Interviewer: The target is an acyl-CoA thioesterase from Hyphomicrobiales: MSGGEGRVWTSEARLRFADLDGLGHVNSLSLAALVEDGRMRIILDMPMTPLSEFMLVSFSMQYLAPAGIEPDVTVTTTLTRVGRSSFTLSHTLEQANTCLARAESVVVHVDKKARKSLPLSEEQLQFLQ

The starting binder is a 63-residue minibinder: MKSSEEEARKIGAKFFESIGSESPYGFEAIKFAAANGDDLSDDFNLTPEQREIYEKFIEYLKQ

In silico complex, binder last:
């Protein structure tokens, strides 16, 4: 087991005027949507088994600074823990060297028909690491 | 006596509130994990108080 840093995904997001609230700040729901998009890109790229589905166990977010329409927001998602059937992602949103928000996602691999979790496959573990 | 599932939902709601979680799927996800003997507690960085709530939640899910 390696200590320290897990796999990291980074993307840039362009904000739109529709993302602003009435005070000219980026809406907090729009920031959460950027985190969700980053998480979903990882899940959609995951090697799947015939029974594989993923469920979001928990999601928490802390809003640390207001965001503006520009520059683009950098979404950084880091694998921080891998369990038998689960993994945990840490998210940061940054704009012009300012940390706007932090979030965490706990995701579990499941067989919804059998109504139980599934261990992560070897291929899924290799993908996450 | 109330059903085990009803008690699990009450304790689960308390657990998710204590960790600040906002997932509509959280109860069912932990129920699925518990059904296969998975312990997700290490994914949450729980305080002792939150862990006590989590353990009660799992206990009621197993009844």
């Amino acid at each position: 087991m390696s200590g320290g840093e897990g796999r990291v995904w980074t993307s840039e997001a362009r904000l739109r005027f529709a993302d602003l609230d009435g005070l000219g700040h980026v809406n907090s729901l729009s920031l959460a949507a950027l985190v969700e998009d980053g998480r979903m890109r990882i899940i959609l790229d995951m090697p799947m088994t015939p029974l594989s589905e993923f469920m979001l166990v928990s999601f928490s977010m802390q809003y640390l600074a207001p965001a503006g329409i520009e520059p683009d927001v950098t979404v950084t998602t880091t694998l921080t823990r891998v369990g038998r059937s689960s993994f945990t992602l840490s998210h940061t949103l940054e704009q012009a060297n300012t940390c706007l928000a932090r979030a965490e996602s706990v995701v579990v691999h499941v067989d919804k028909k059998a109504r139980k979790s599934l261990p992560l496959s070897e291929e899924q573990l290799q993908f996450l690491q | 006596m109330k059903s085990s599932e009803e008690e699990a939902r009450k304790i689960g709601a308390k657990f998710f509130e204590s960790i600040g979680s906002e997932s509509p799927y959280g109860f069912e996800a932990i129920k699925f994990a518990a059904a296969n003997g998975d312990d997700l507690s290490d994914d949450f960085n729980l305080t002792p108080e939150q862990r006590e709530i989590y353990e009660k939640f799992i206990e009621y899910l197993k009844q």

Where do they meet?

Designer: The binder's second helix and flanking loops cover target strands bearing Met55 to Ser60, Ser86, Thr88, Val106 and Val110, with Arg84 and Arg115 to Ser117 alongside. All structures and binding outcomes here are computed predictions, not measurements.

Interviewer: Each edit changes the best binder so far, the incumbent. Would you expect Leu40→Phe/Phe44→Leu to destabilise the complex?

Designer: Yes, it is likely destabilised. Both sit in the loop after the second helix. Phe40 adds target Ser86 and Val108 to its Val57 contact, but Leu44 loses Val57, and binder Asp43 loses its hydrogen bond to target Thr88. Extra bulk at 40 may displace the loop.

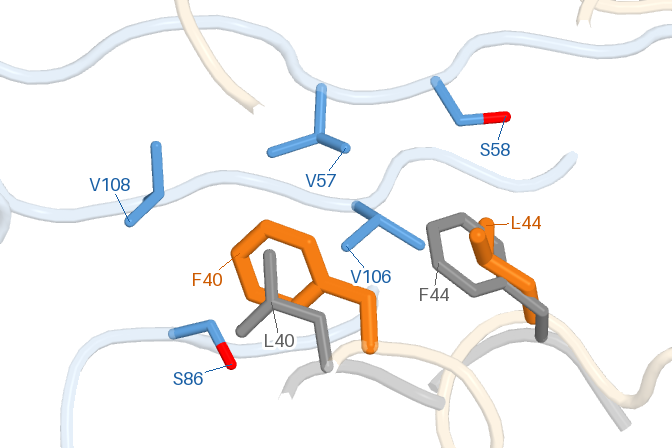
Leu40→Phe/Phe44→Leu near target Val57 and Val106, with old side chains gray, new ones orange and target residues blue. Only one of the repeated predictions is pictured each time, with dashes for its possible hydrogen bonds; the text follows the consensus of the predictions, so the two can differ.

Interviewer: Does Asp43→Asn/Ile53→Leu improve predicted binding?

Designer: Yes, and this becomes the incumbent. Asn43 keeps the hydrogen bonds to target Ser86 and Thr88 and adds a backbone bond to Thr88, although binder Asp42 trades its salt bridge with target Arg81 for a backbone bond. A neutral amide may be easier to bury, but Leu53, away from the interface in the third helix, could also contribute.

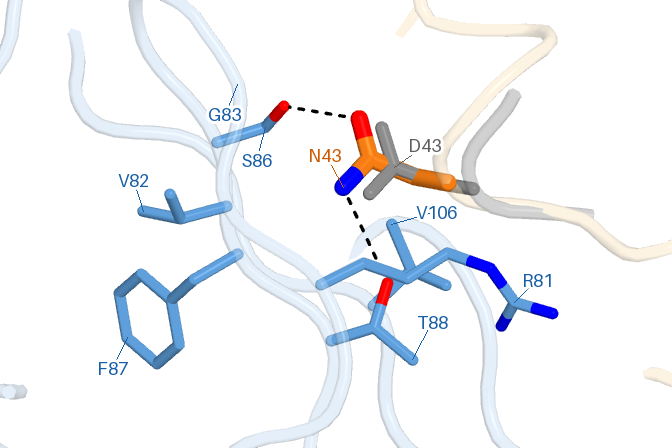
Asp43→Asn near target Arg81, Ser86 and Thr88.

Interviewer: Could Phe44→Leu alone cost the binder some grip?

Designer: No, the predicted grip stays about the same. Leucine keeps target Val106 and loses Ser58, while binder Asn43 shifts toward target Arg81 and Ser86, perhaps compensating. Phe44 stays.

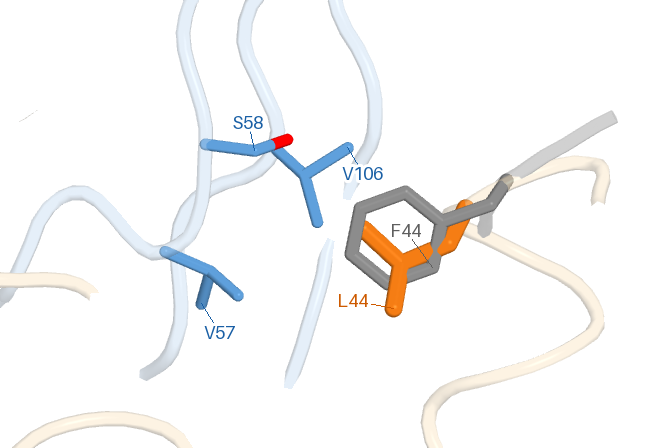
Phe44→Leu near target Ser58 and Val106.

Interviewer: How does the Phe57→Ile design compare with the incumbent?

Designer: It is predicted to bind more tightly and takes over. Neither side chain at this third-helix position steadily touches the target. Binder Asn36 gains contact with target Ser117 and binder Ile30 loses target Val57, which hardly explains the improvement.

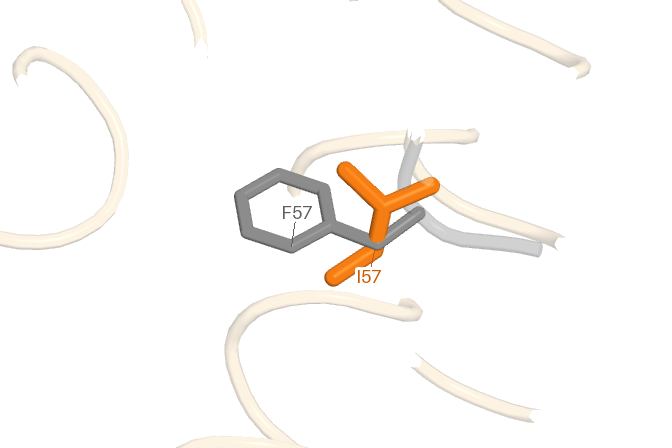
Phe57→Ile, with no target residue close enough to draw.

Interviewer: Would Phe32→Tyr/Leu40→Gln destabilise the complex?

Designer: Yes, likely severely, and no reliable arrangement emerges. Phe32, on the second helix, lies against target Met55, Val110, Lys112, Arg115 and Lys116, while Leu40 covers target Val57. Both edits add polarity to greasy contacts, so either could be responsible.

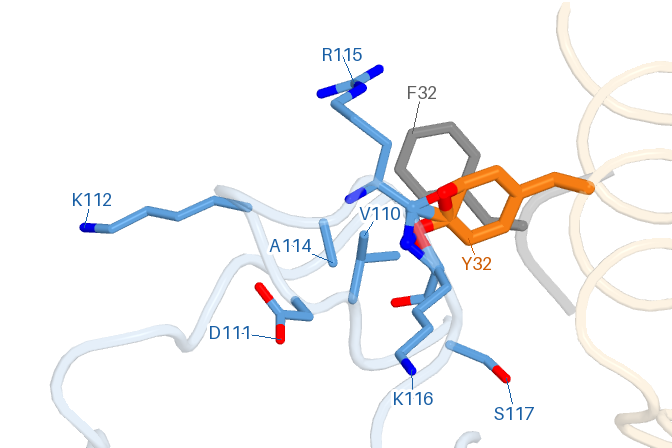
Phe32→Tyr near target Val110, Arg115 and Lys116.

Interviewer: Does Phe32→Ala/Ala33→Tyr improve binding?

Designer: No, predicted binding is far worse. Alanine gives up target Met55, Lys112 and Arg115, and binder Glu28 loses its salt bridge to Arg115. Tyr33 reaches target Ser85, Val108 and Ser117, but that apparently cannot replace the lost packing.

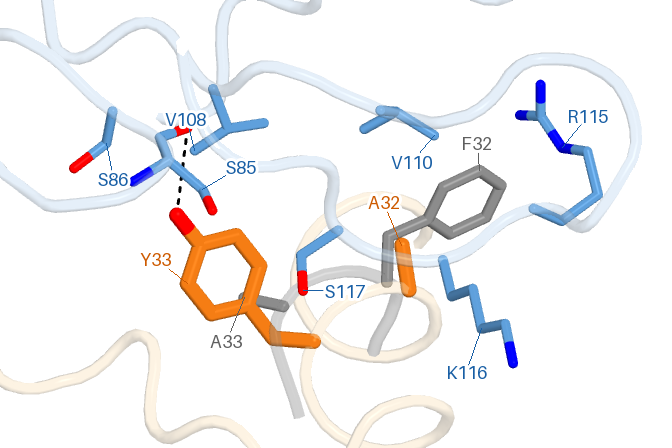
Phe32→Ala/Ala33→Tyr near target Ser85, Val108 and Val110.

Interviewer: Could Glu22→Gln/Asp38→Gly cost some grip?

Designer: Yes, the modelled grip loosens greatly. Gln22, in the loop before the second helix, keeps the backbone bond to target Phe59. Gly38, just after that helix, forfeits a salt bridge to target Arg84 and hydrogen bonds to Ser85 and Ser117. Losing the carboxylate is the likelier cause.

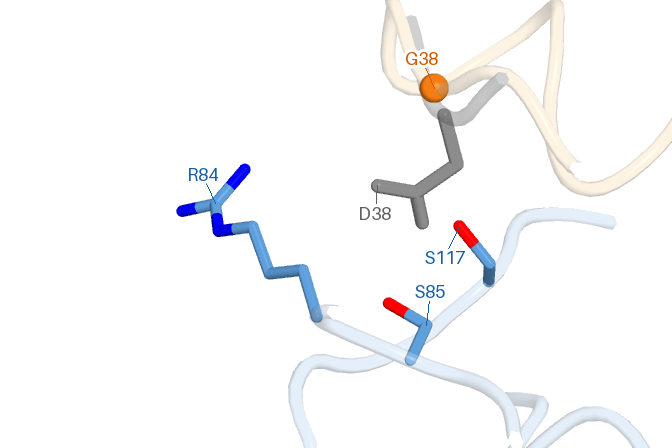
Asp38→Gly near target Arg84, Ser85 and Ser117.

Interviewer: Describe how Phe16→Leu/Phe44→Leu binds relative to the incumbent.

Designer: Far more weakly, the predictions say. Position 16, on the first helix, only grazes target Val57 either way, and Leu44 again loses target Ser58. Since Leu44 alone was tolerated earlier, I suspect Leu16 or the combination, perhaps through poorer packing within the binder.

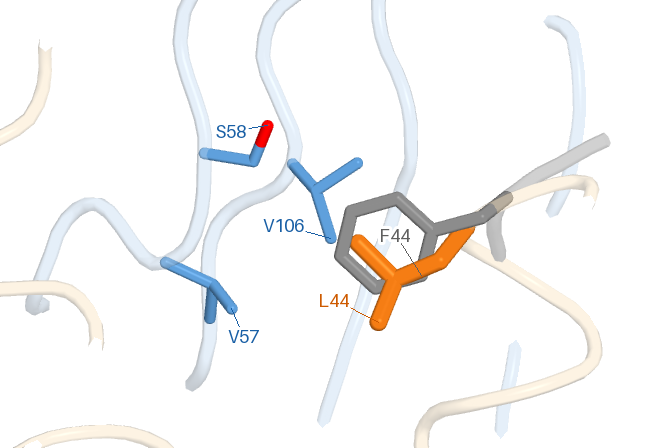
Phe44→Leu near target Val57, Ser58 and Val106.

Interviewer: Would you expect Ser21→Leu to destabilise the complex?

Designer: Yes, drastically, and the binder's placement becomes uncertain. This loop serine hydrogen-bonds to target Ser58 and the backbone of Phe59. Leucine has no hydroxyl and is probably too bulky so near the strand.

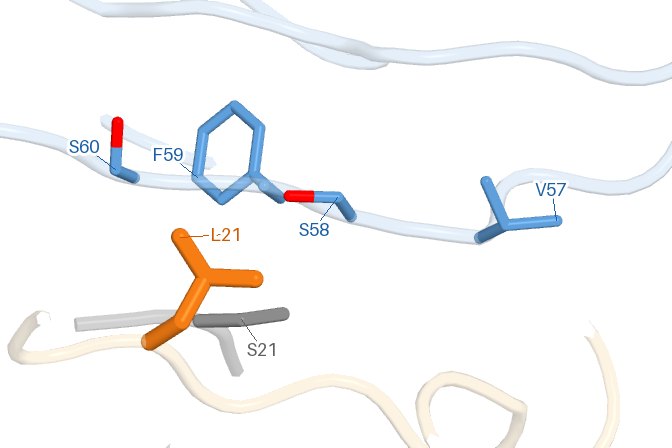
Ser21→Leu near target Ser58 and Phe59.

Interviewer: Is binding improved by Ser23→Arg/Gly26→Leu?

Designer: No, it is predicted to be far worse, with no dependable binding position. Ser23, in that same loop, hydrogen-bonds to target Leu56's backbone, and Gly26, on the second helix, skims target Leu56 and Val57. Large replacements plausibly crowd this close approach.

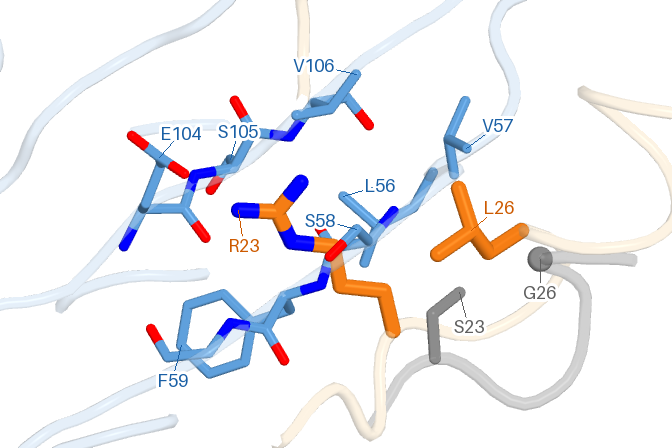
Ser23→Arg/Gly26→Leu laid onto the earlier design's pose, near target Leu56, Val57 and Ser58.

Interviewer: Could Glu22→Pro/Phe32→Met loosen the grip?

Designer: Yes, the expected loss is large. Met32 keeps the ring's partners except target Lys112. Pro22 loses the backbone bond to target Phe59, and binder Ser21 and Ser23 lose contacts too. Proline's rigid backbone may distort the whole loop.

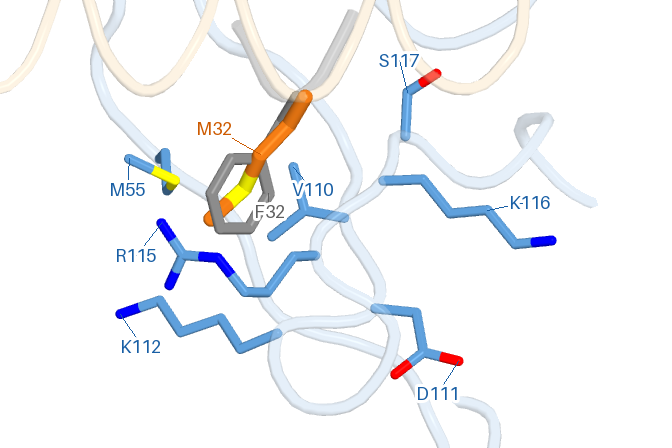
Phe32→Met near target Met55, Val110 and Lys112.

Interviewer: How does Glu22→Leu/Phe32→Gln compare?

Designer: It is modelled to bind far more weakly. Leu22 preserves the backbone bond, but Gln32 lets go of target Met55, Val110 and Lys112. A polar amide probably suits that hydrophobic patch poorly, though Leu22 may share the blame.

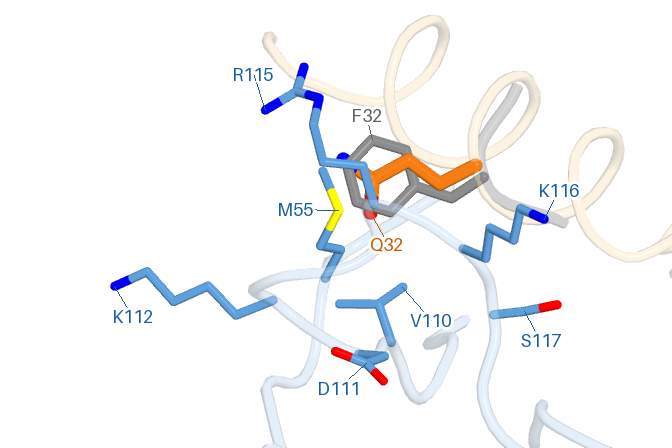
Phe32→Gln near target Met55, Val110 and Arg115.

Interviewer: Would Ser23→Val/Tyr25→Asn destabilise the complex?

Designer: No, it is likely stabilised, giving a new incumbent. Val23 gives up serine's hydrogen bond but rests against target Leu56, Ser58 and now Phe59. Binder Phe16 gains target Ser58, while binder Ser21 loses its hydrogen bond to Ser58 and Glu22 its bond to Phe59. Compact hydrophobic packing may outweigh those bonds, but Asn25, which like the tyrosine only brushes the target, could also help.

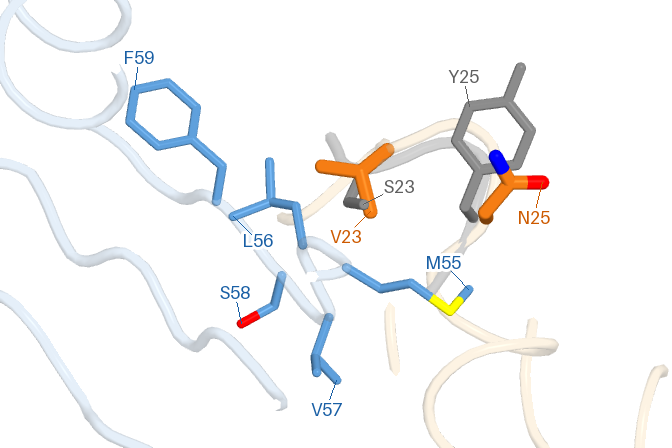
Ser23→Val/Tyr25→Asn near target Met55, Leu56 and Phe59.

Interviewer: Does Phe32→Tyr alone improve binding?

Designer: No, it's roughly neutral in the predictions, so Phe32 stays. Tyrosine keeps all the ring's partners and adds a backbone bond to target Ser117. That casts suspicion on Gln40 in the earlier pairing, although the incumbent has since changed.

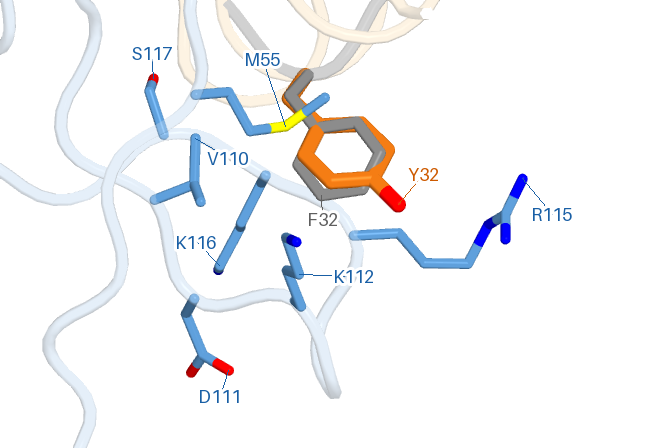
Phe32→Tyr near target Met55, Val110 and Ser117.

Interviewer: Could Asp42→Glu/Phe44→Leu cost some grip?

Designer: Yes, the predicted grip loosens. The longer Glu42 loses the backbone bond to target Arg81, and Leu44 loses target Ser58, as does binder Phe16. Together they may unseat this loop.

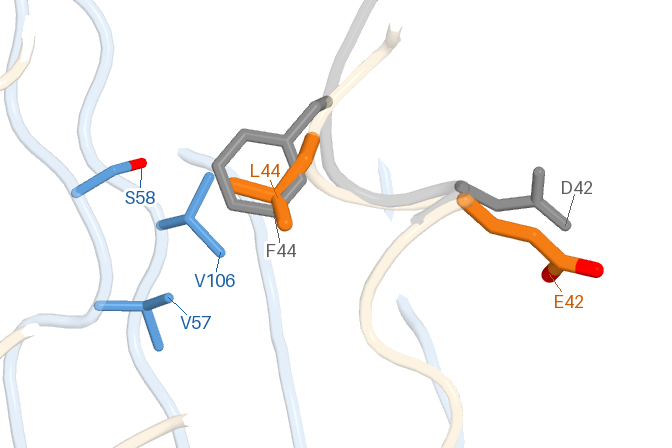
Asp42→Glu/Phe44→Leu with target Val57, Ser58 and Val106.

Interviewer: Describe binding with Glu28→Thr/Ala29→Glu.

Designer: It is computed to be far weaker than the incumbent's, with no convincing placement. Threonine cannot make Glu28's salt bridge to target Arg115, and Glu29 puts a charge where alanine nestles against target Met55 and Val57. Either second-helix change could be costly.

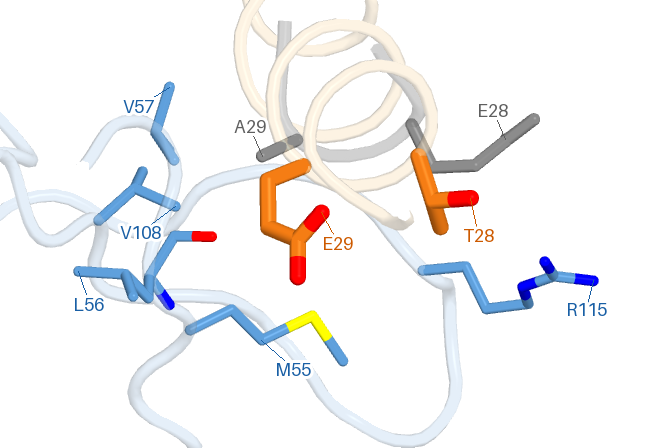
Glu28→Thr/Ala29→Glu near target Met55, Val57 and Arg115.

Interviewer: Would you expect Ile19→Leu/Asn43→Trp to destabilise the complex?

Designer: Yes, severely, and the modelled arrangement is unreliable. Ile19, on the first helix, hardly reaches target Ser58 and Ser60. The stronger suspect is tryptophan, whose large ring probably cannot reproduce Asn43's bonds to target Ser86 and Thr88.

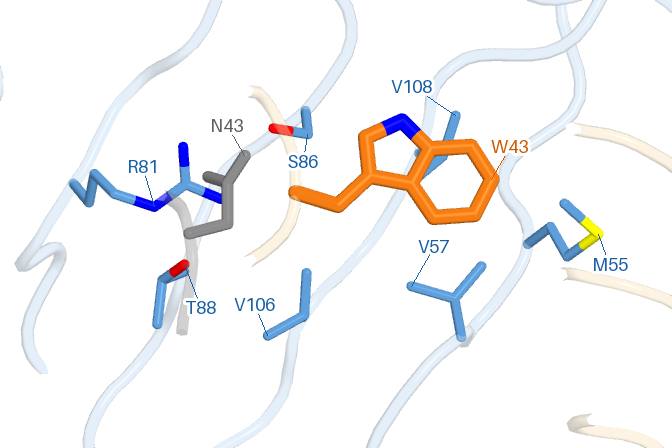
Asn43→Trp near target Ser86, Thr88 and Val106.

Interviewer: Does Glu22→Ala/Phe32→Met improve binding?

Designer: No, the prediction is about unchanged, and the incumbent stays. Position 22 now only grazes target Phe59, with either residue, and methionine keeps the hydrophobic contacts with target Met55 and Val110.

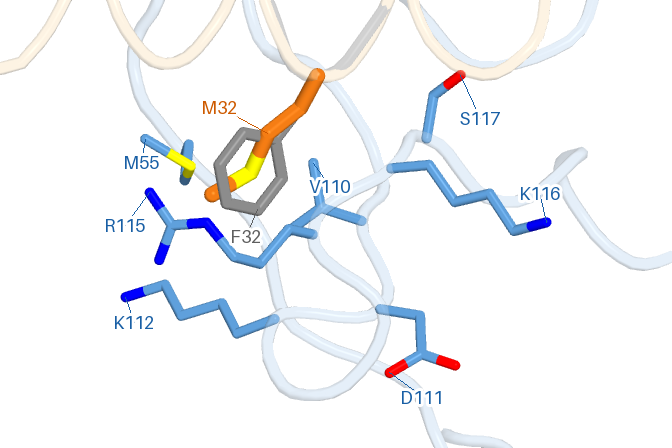
Phe32→Met near target Met55, Val110 and Lys116.

Interviewer: Could Phe32→Met alone cost any grip?

Designer: No, the expected grip stays about as before, and Phe32 is retained. Methionine loses only target Lys112, so an aromatic ring seems optional. That points toward proline in the earlier Glu22→Pro/Phe32→Met design.

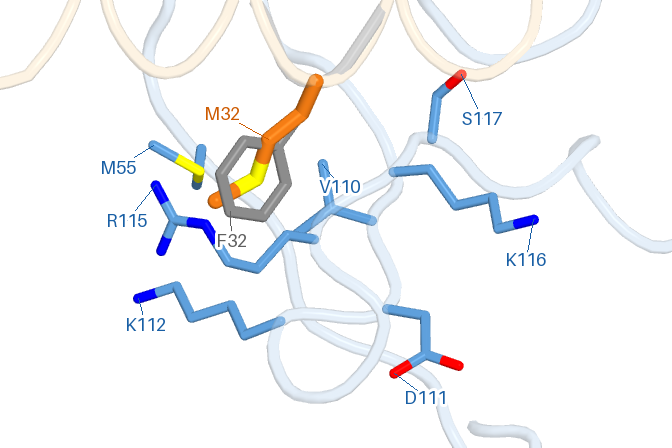
Phe32→Met near target Val110, Lys112 and Arg115.

Interviewer: Which design is best overall?

Designer: The one carrying Ser23→Val/Tyr25→Asn/Asp43→Asn/Ile53→Leu/Phe57→Ile, predicted to bind far better than the start, with a confidently modelled interface: MKSSEEEARKIGAKFFESIGSEVPNGFEAIKFAAANGDDLSDNFNLTPEQRELYEKIIEYLKQ

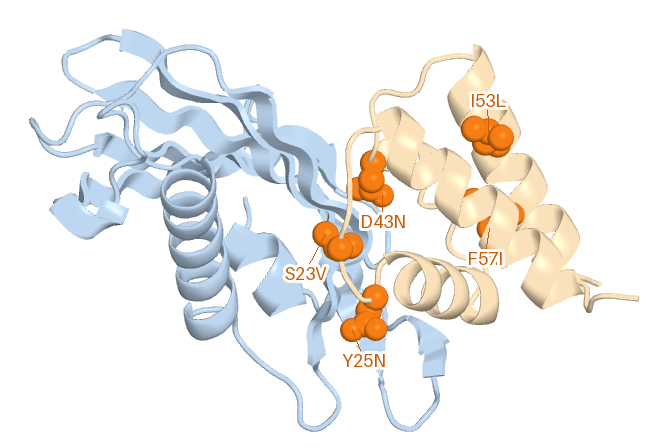
The final complex, with the target pale blue, the binder pale orange and side chains differing from the start as orange spheres.

Interviewer: What does this target want from a binder?

Designer: The predictions favor a large, mostly hydrophobic side chain at binder position 32, over target Met55 and Val110: phenylalanine, tyrosine or methionine. Along target Met55 to Phe59, they favor compact binder residues, namely Ser21, Val23, Gly26 and Ala29, with Leu40 covering target Val57 and a hydrophobic residue at binder 44 against target Val106.

On the polar side, they favor binder Asp38 facing target Arg84, Ser85 and Ser117, binder Asn43 facing target Ser86 and Thr88, and binder Glu28 facing target Arg115. Away from the interface, binder Ile57 does better than phenylalanine.

They argue against bulk at binder 21, 23, 26 or 43, proline at 22, charge at 29, glutamine at 32 or 40, alanine at 32 and glycine at 38. Most of those edits come in pairs, so their individual effects remain inferences.